A tyrosine sits among acidic and basic side chains on the last helix of the target, just before a stretch rich in alanine. The protein is a carrier domain-containing protein from Actinomycetes, and the sequence used here may be just one domain of it.

Target: MADDRQPWQLKIDKEAPSMTEPATAVPVPEPDDVLTGLRDALTDVLDADDLAKIDVGAVDARTPLLSLPVDSLALMELMTRIEDRFRVYIPEDRAYAFTTVGEVVDYVRDKAAAKAARKQG

The binder was a nanobody of 118 residues, which began with no reliably predicted position on the target.

Starting design: EVKLVESGGGLVQPGGSLRLSCAASGFTVSGTLMGWYRQTPGKQRDLVADITRGDDINYGDSVKGRFTISRDNTKNTVYLQMNSLKPEDTAVYYCAAVRTEHGPIIYWGQGTQVTVSS

Computed backbone of the complex, before any changes:
């Protein structure tokens, strides 16, 4: 190998370490980690009466946000806690556009992945 | 098998326009973080634009306002519309798909050359 082509440039189907490259030092949170963060935030934001209306442990990616006892102010506080925990920015317009818990999880993971991809380049 | 095939590169005069296409197979572009990167000889690849599964878009500072990323889920294709091209936009442009199932894995296309020259 007389040039500085990387192994992945030589063959597309060559097996390379997929998850462990040192150049991508910022990890992408797993879906369960983001779900845990959202469940923790719900517990912090909702009062005891509202918490009694739901099983926080049963909240998953399919859960509609409208099925939770979360008004507009609680939604913004929830999103702020997610921003702080995962180091992401969620514009207010975007926060109101989420329909399911899974959409929040996907957004957080996509933003983290975009950071990792930019550092890899 | 994941494949990305770029097309639409070429030679263009300053101020001109080009539209790059990235046809994807082996996964759906609607469910994947997609992006365009570019590289000049001797430099690292730079982000040009990316688009999330939820259509949240980010641009590199030097292309903002001139370039537009979009996708057509029906054709499983991502586009980069490049307007008001400048000589400094000369580079190899790569399509990227970022899969996150087991940590970030980046799949690259072969690249397409864009040359902006008077």
């Amino acid at each position: 190998m007389a040039d500085d082509r990387q192994p992945w440039q030589l063959k597309i189907d060559k097996e390379a370490p997929s998850m462990t490259e040192p150049a991508t030092a910022v990890p992408v949170p797993e879906p369960d980690d983001v779900l845990t963060g959202l469940r923790d935030a719900l517990t912090d934001v909702l009062d005891a009466d509202d918490l009694a209306k739901i099983d926080v442990g049963a909240v998953d990616a399919r859960t509609p946000l409208l099925s939770l006892p979360v008004d507009s102010l609680a939604l913004m506080e929830l999103m702020t806690r997610i921003e702080d925990r995962f180091r992401v920015y969620i514009p207010e317009d975007r926060a109101y556009a989420f329909t399911t818990v899974g959409e929040v999880v996907d957004y957080v993971r996509d933003k983290a992945a975009a950071k990792a991809a930019r550092k890899q380049g | 098998e994941v494949k990305l095939v770029e097309s639409g590169g070429g030679l263009v005069q300053p101020g001109g326009s080009l539209r790059l296409s990235c046809a994807a197979s082996g996964f759906t572009v609607s469910g994947t973080l997609m992006g365009w990167y570019r590289q000049t000889p001797g430099k690292q690849r730079d982000l040009v634009a990316d688009i999330t599964r939820g259509d949240d878009i980010n641009y590199g500072d030097s292309v903002k306002g001139r370039f537009t990323i979009s996708r057509d889920n029906t054709k499983n294709t991502v586009y980069l519309q490049m307007n008001s091209l400048k000589p400094e936009d000369t580079a190899v442009y790569y399509c990227a798909a970022v899969r996150t199932e087991h940590g970030p894995i980046i799949y690259w296309g072969q690249g397409t050359q864009v040359t902006v020259s008077s």

All structures and outcomes here were computed rather than measured, by comparing predicted interfaces. Residues are numbered sequentially along each chain, not by an antibody scheme, and every mutation is in the binder.

## Trial 1: Arg53 to Ser

As a result of changing Arg53 to Ser in CDR2, predicted affinity was lost. Neither version could be placed confidently on the target, so no contacts explain the drop. Arg53 stayed.

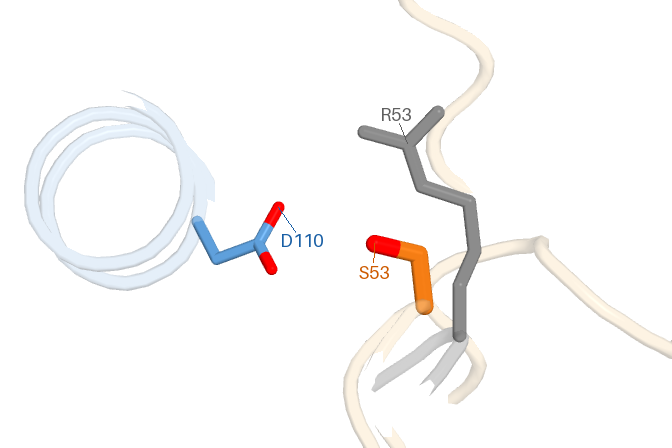
Arg53 to Ser near target Asp110, with the old binder laid onto the new pose, the old side chain gray, the new one orange and target residues blue. Throughout, dashed lines are the polar contacts of just the one model drawn; the text goes by what most predictions agree on, which may be fewer bonds.

## Trial 2: Pro104 to Phe

Pro104 to Phe, in CDR3, was a predicted improvement on the running best and was carried forward. The nanobody now had a defined pose, with Phe104 lying against target Ala113, Ala116, Ala117 and Gln120. Alanines leave a helix face flat and nonpolar, and a broad ring probably covered it better than proline could.

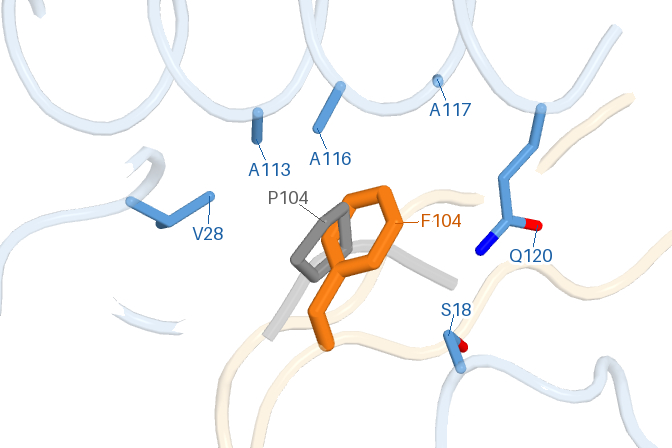
Pro104 to Phe, with target Val28, Ala113, Ala116, Ala117 and Gln120.

## Trial 3: Thr52 to Arg, Ile106 to Val

Once Thr52 to Arg and Ile106 to Val were introduced, the nanobody became a far weaker binder in the prediction. Thr52 in CDR2 had rested on target Asp110, and Ile106 in CDR3 on target Ala117 and Gln120. The variant had no dependable pose. Arginine may have been too bulky, or valine too short, but the two effects cannot be separated.

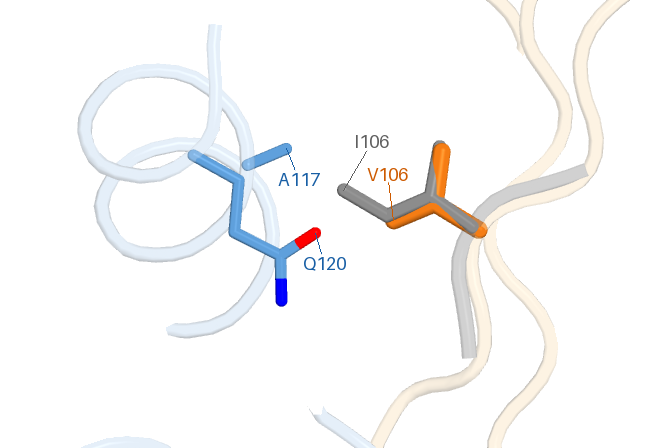
Ile106 to Val, laid onto the earlier pose beside target Ala117 and Gln120.

## Trial 4: Arg53 to Lys, Phe104 to Ser

Against the running best, Arg53 to Lys with Phe104 to Ser lost heavily on predicted binding. Arg53 had formed salt bridges with target Asp106 and Asp110, while Phe104 covered the alanine face. Lysine keeps the charge but lacks arginine's forked tip, and serine offers little nonpolar surface. Either could explain why the pose became uncertain.

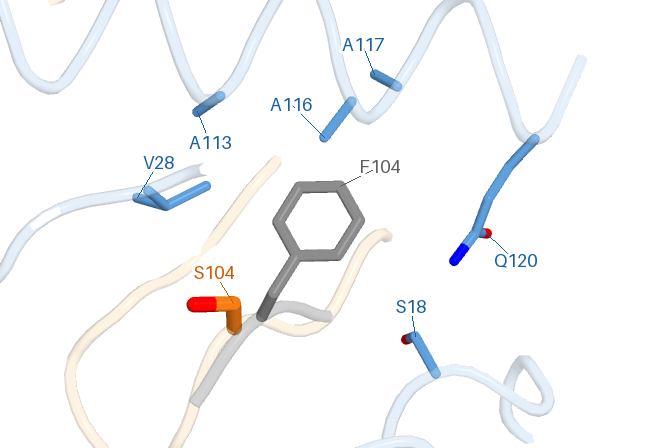
Phe104 to Ser, laid onto the earlier pose with target Val28, Ala113, Ala116, Ala117 and Gln120.

## Trial 5: Phe104 to Ile

Changing Phe104 to Ile brought a gain in predicted affinity and a new running best. The pose shifted, and isoleucine touched only Ala113 of the target patch that the ring had covered. That smaller footprint does not explain the gain, which may have come from how the whole nanobody settled.

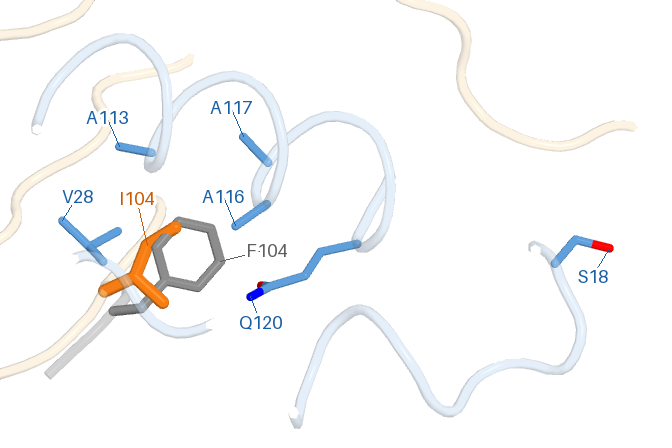
Phe104 to Ile, with target Val28, Ala113, Ala116, Ala117 and Gln120.

## Trial 6: Asp56 to Glu

Asp56 to Glu, in CDR2, was a large computed regression from the running best. Aspartate had lain against target Tyr107 and made a salt bridge with target Arg94, whereas glutamate gave no credible pose. The charge was unchanged, which suggests that one extra methylene was enough to spoil the fit.

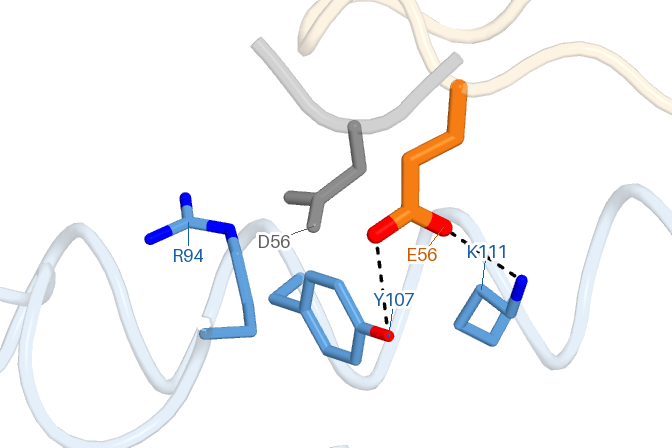
Asp56 to Glu, with target Arg94, Tyr107 and Lys111.

## Trial 7: Arg53 to Gln

With Arg53 changed to Gln, the nanobody was predicted to bind far more weakly. Its placement became uncertain too. Glutamine can donate hydrogen bonds, but it cannot replace the salt bridges to target Asp106 and Asp110. Those attractions apparently outweighed any repulsion between Arg53 and the target's nearby Arg109.

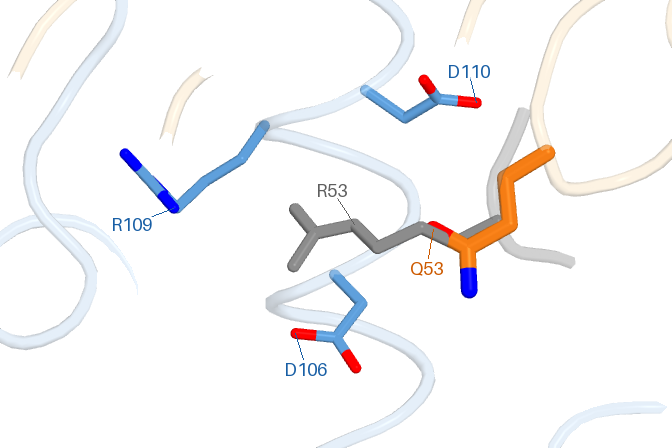
Arg53 to Gln, with target Asp106, Arg109 and Asp110.

## Trial 8: Asn58 to Ser

Against the running best, Asn58 to Ser in CDR2 won on predicted binding and was kept. Asparagine had only grazed target Arg118. In a shifted pose, serine brushed both that residue and target Lys111. Such faint contacts explain little, though the smaller side chain may have let the loop settle differently.

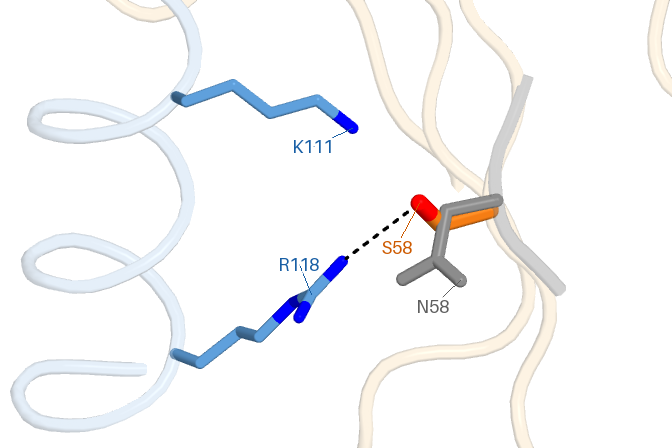
Asn58 to Ser, with target Lys111 and Arg118.

## Trial 9: Asp56 to Tyr

As a result of changing Asp56 to Tyr, much predicted affinity was lost. A large neutral ring replaced the short acid that had paired with target Arg94, and no reliable pose emerged. Both the missing charge and the added bulk could have contributed.

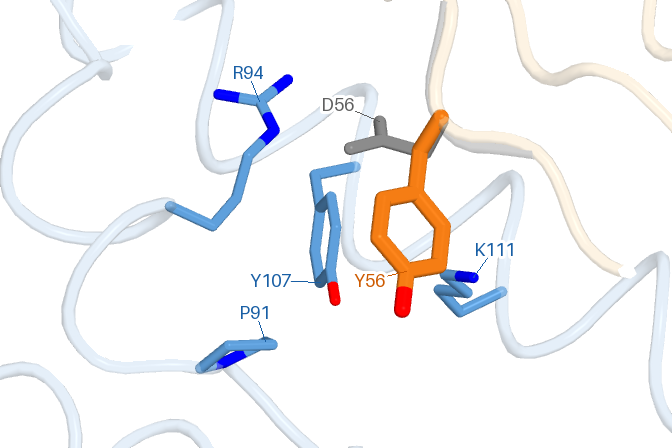
Asp56 to Tyr, laid onto the earlier pose with target Pro91, Arg94, Tyr107 and Lys111.

## Trial 10: Asp56 to Lys, Ile106 to Thr

Asp56 to Lys with Ile106 to Thr marked a steep predicted decline from the running best. The complex could not be modelled with confidence. Lysine would put a positive charge beside target Arg94, while threonine would offer less nonpolar surface to target Ala117 and Gln120. Either or both may have been responsible.

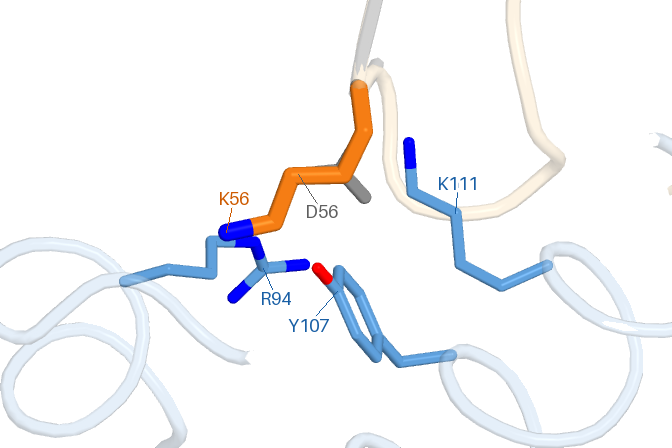
Asp56 to Lys, laid onto the earlier pose with target Arg94, Tyr107 and Lys111.

## Trial 11: Leu33 to Phe, Gly54 to Lys

Once Leu33 to Phe and Gly54 to Lys were introduced, modelled binding became far weaker. Leu33 in CDR1 had nestled against target Ala113 and Ala114, and Gly54 in CDR2 had skimmed target Arg94 and Asp110. Both mutations added bulk near the target, so crowding at either spot might explain the lack of a clear pose.

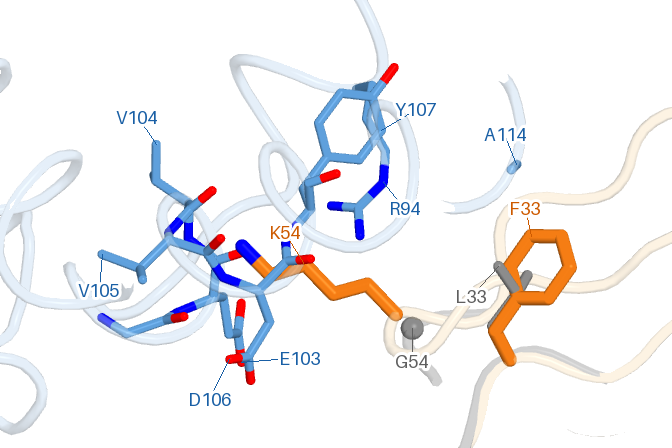
Leu33 to Phe and Gly54 to Lys, laid onto the earlier pose with target residues including Arg94, Asp106, Tyr107 and Ala114.

## Trial 12: Asp56 to Ile

Against the running best, Asp56 to Ile lost by a wide margin on predicted binding. Isoleucine might in principle lean on target Tyr107, but it cannot pair with target Arg94 as aspartate had. The pose was unresolved, consistent with this position needing a short acid.

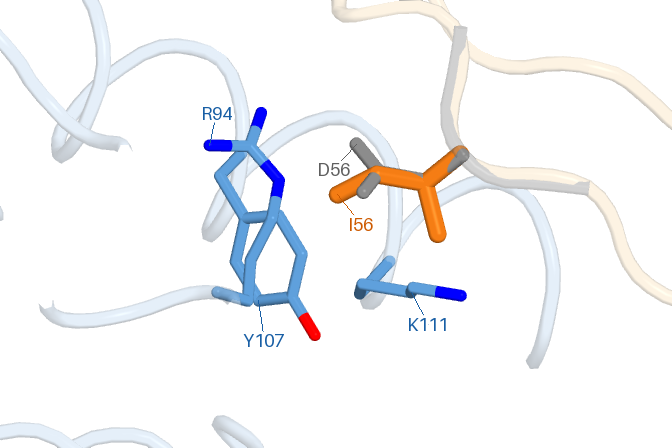
Asp56 to Ile, laid onto the earlier pose with target Arg94, Tyr107 and Lys111.

## Trial 13: Thr52 to Ser, Ile104 to Trp

As a result of Thr52 to Ser and Ile104 to Trp, predicted affinity fell sharply. In the running best, Thr52 met target Asp110, and Ile104 by now lay against target Val28 and Ala116. The variant had no trustworthy placement. Serine removed a methyl group and tryptophan may have been too large, but neither was tested alone.

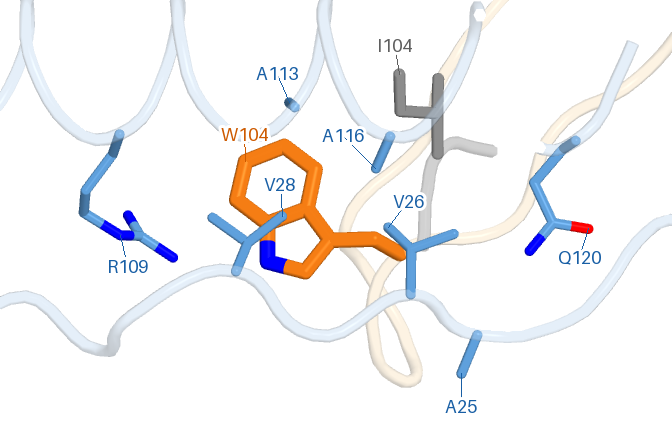
Ile104 to Trp, with target residues including Val28, Arg109, Ala113, Ala116 and Gln120.

## Trial 14: Ser58 to Thr, Ile104 to Phe

Ser58 to Thr with Ile104 to Phe was a predicted improvement on the running best, and both were carried forward. The pose shifted, and Thr58 formed a hydrogen bond with target Lys111, which serine had only brushed. Phe104 kept isoleucine's contacts with target Val28 and Ala116 and added Ala113, Ala117 and Gln120.

Isoleucine had beaten phenylalanine in trial 5, so the ring cannot simply take the credit. The gain may have come from threonine or from the combination.

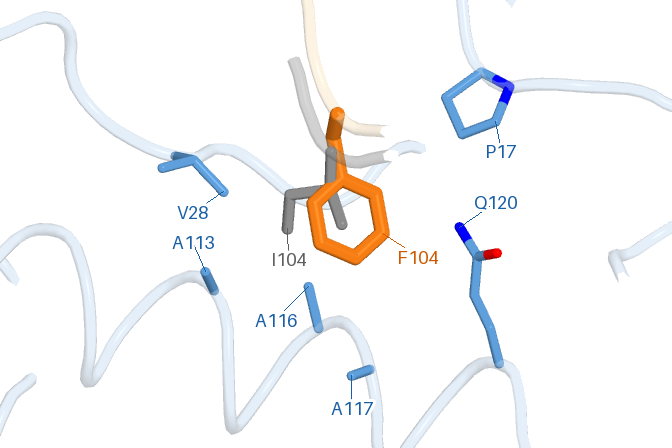
Ile104 to Phe, with the old binder laid onto the new pose beside target Val28, Ala113, Ala116, Ala117 and Gln120.

## Trial 15: Asp50 to Glu

Once Asp50 to Glu was introduced in CDR2, the nanobody was expected to bind far more weakly. Both acids made a salt bridge with target Arg118, so the contacts alone do not account for the loss. The pose shifted, perhaps because keeping that bridge with a longer side chain disturbed the fit elsewhere.

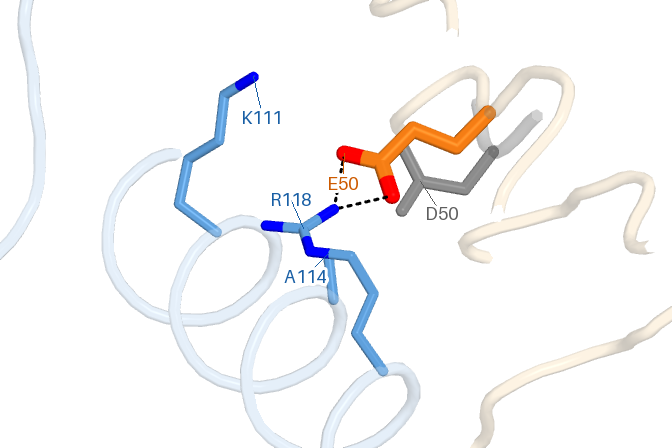
Asp50 to Glu, with target Lys111, Ala114 and Arg118.

## Trial 16: Asp56 to Tyr

Tried on the newer running best, Asp56 to Tyr lost badly on predicted binding. This time there was a pose to inspect. Tyrosine touched target Pro91 as well as Arg94 and Tyr107, but the salt bridge was gone. As the nanobody shifted, its Thr100 left target Val28 and its Phe104 left target Gln120. A mutation in CDR2 thus appeared to cost contacts in CDR3.

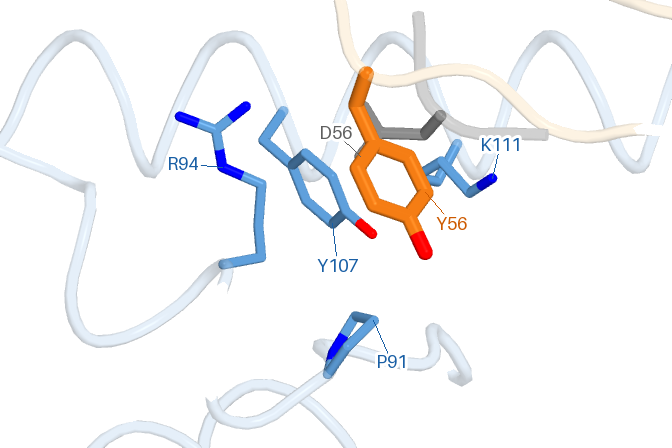
Asp56 to Tyr, with target Pro91, Arg94, Tyr107 and Lys111.

## Trial 17: Arg53 to Asn

Changing Arg53 to Asn caused a large loss of predicted affinity. No convincing pose remained. Short and neutral, asparagine probably had neither the reach nor the charge to engage target Asp106 and Asp110 together.

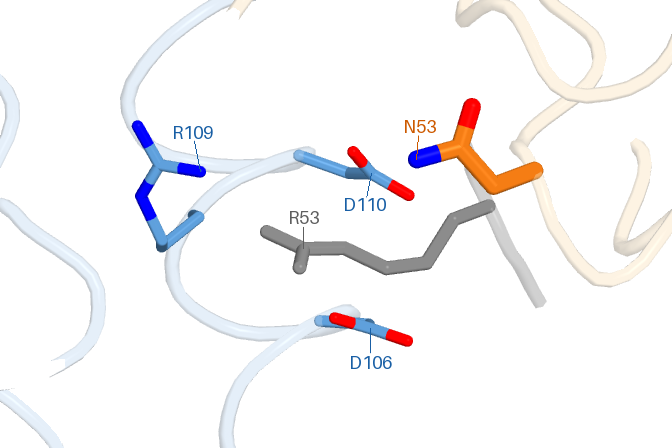
Arg53 to Asn, with target Asp106, Arg109 and Asp110.

## Trial 18: Leu33 to Gln

Leu33 to Gln was a major predicted regression from the running best. Leucine had fitted against target Asp110, Ala113 and Ala114, whereas glutamine left the pose in doubt. Alanine methyl groups offer an amide no hydrogen bonds, so burying one there was probably costly.

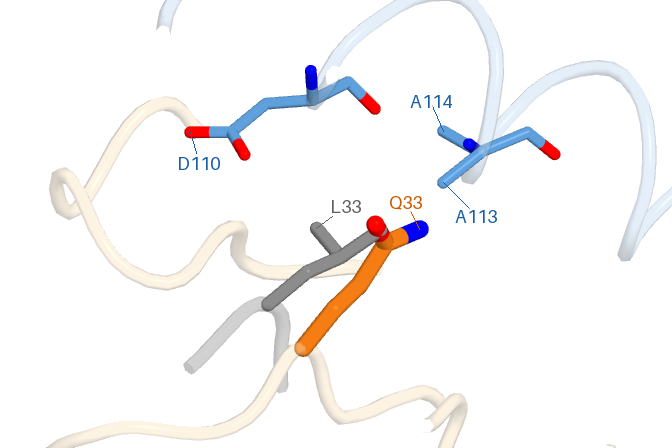
Leu33 to Gln, with target Asp110, Ala113 and Ala114.

## Trial 19: Arg53 to Tyr

With Arg53 changed to Tyr, computed binding became far weaker. The nanobody could not be reliably positioned. Tyrosine is large but brings no positive charge to target Asp106 and Asp110, suggesting that size alone could not stand in for arginine.

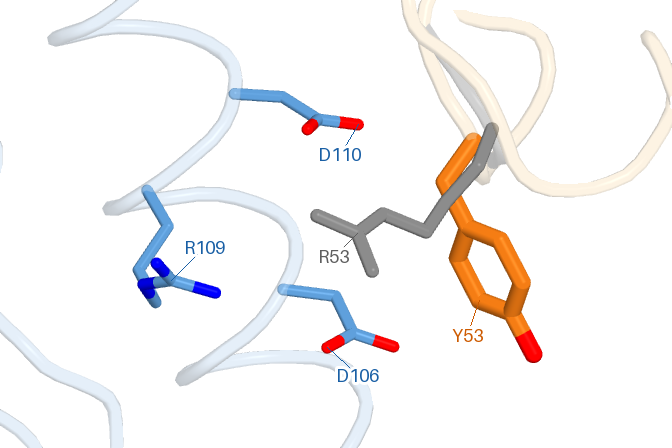
Arg53 to Tyr, laid onto the earlier pose with target Asp106, Arg109 and Asp110.

## The best design

The design from trial 14 ranked highest, far above the start in predicted binding, with an interface modelled at moderate confidence. It differed from the start by Asn58 to Thr and Pro104 to Phe.

Final design: EVKLVESGGGLVQPGGSLRLSCAASGFTVSGTLMGWYRQTPGKQRDLVADITRGDDITYGDSVKGRFTISRDNTKNTVYLQMNSLKPEDTAVYYCAAVRTEHGFIIYWGQGTQVTVSS

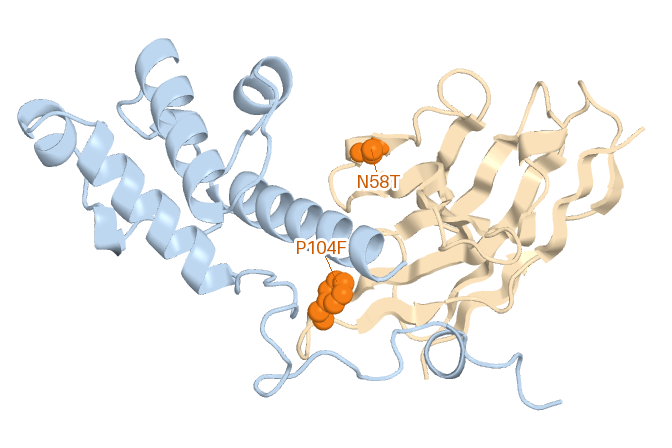
The final complex, with the target pale blue, the binder pale orange and the side chains that differ from the start as orange spheres.

## What this target wants

The predictions favored precisely placed charges in CDR2: Arg53 spanning target Asp106 and Asp110, Asp56 paired with target Arg94 beside Tyr107, and Asp50 paired with target Arg118. Small polar residues accompanied them, with Thr52 against target Asp110 and Thr58 hydrogen bonding to target Lys111.

Over the target's alanine-rich face, they favored nonpolar binder side chains: Leu33, Ile106, and Phe or Ile at 104. The final model also had binder Thr100 hydrogen bonding to target Arg109, framework Tyr37 and Leu47 against target Arg118, and framework Arg45 making a backbone hydrogen bond with target Gly121, though none of these four was varied.

The predictions argued against neutral residues at binder positions 53 and 56, a polar amide at 33, and lengthening Asp50 or Asp56 to Glu. At those two acids, matching the charge was not enough, and the shorter side chain was strongly preferred.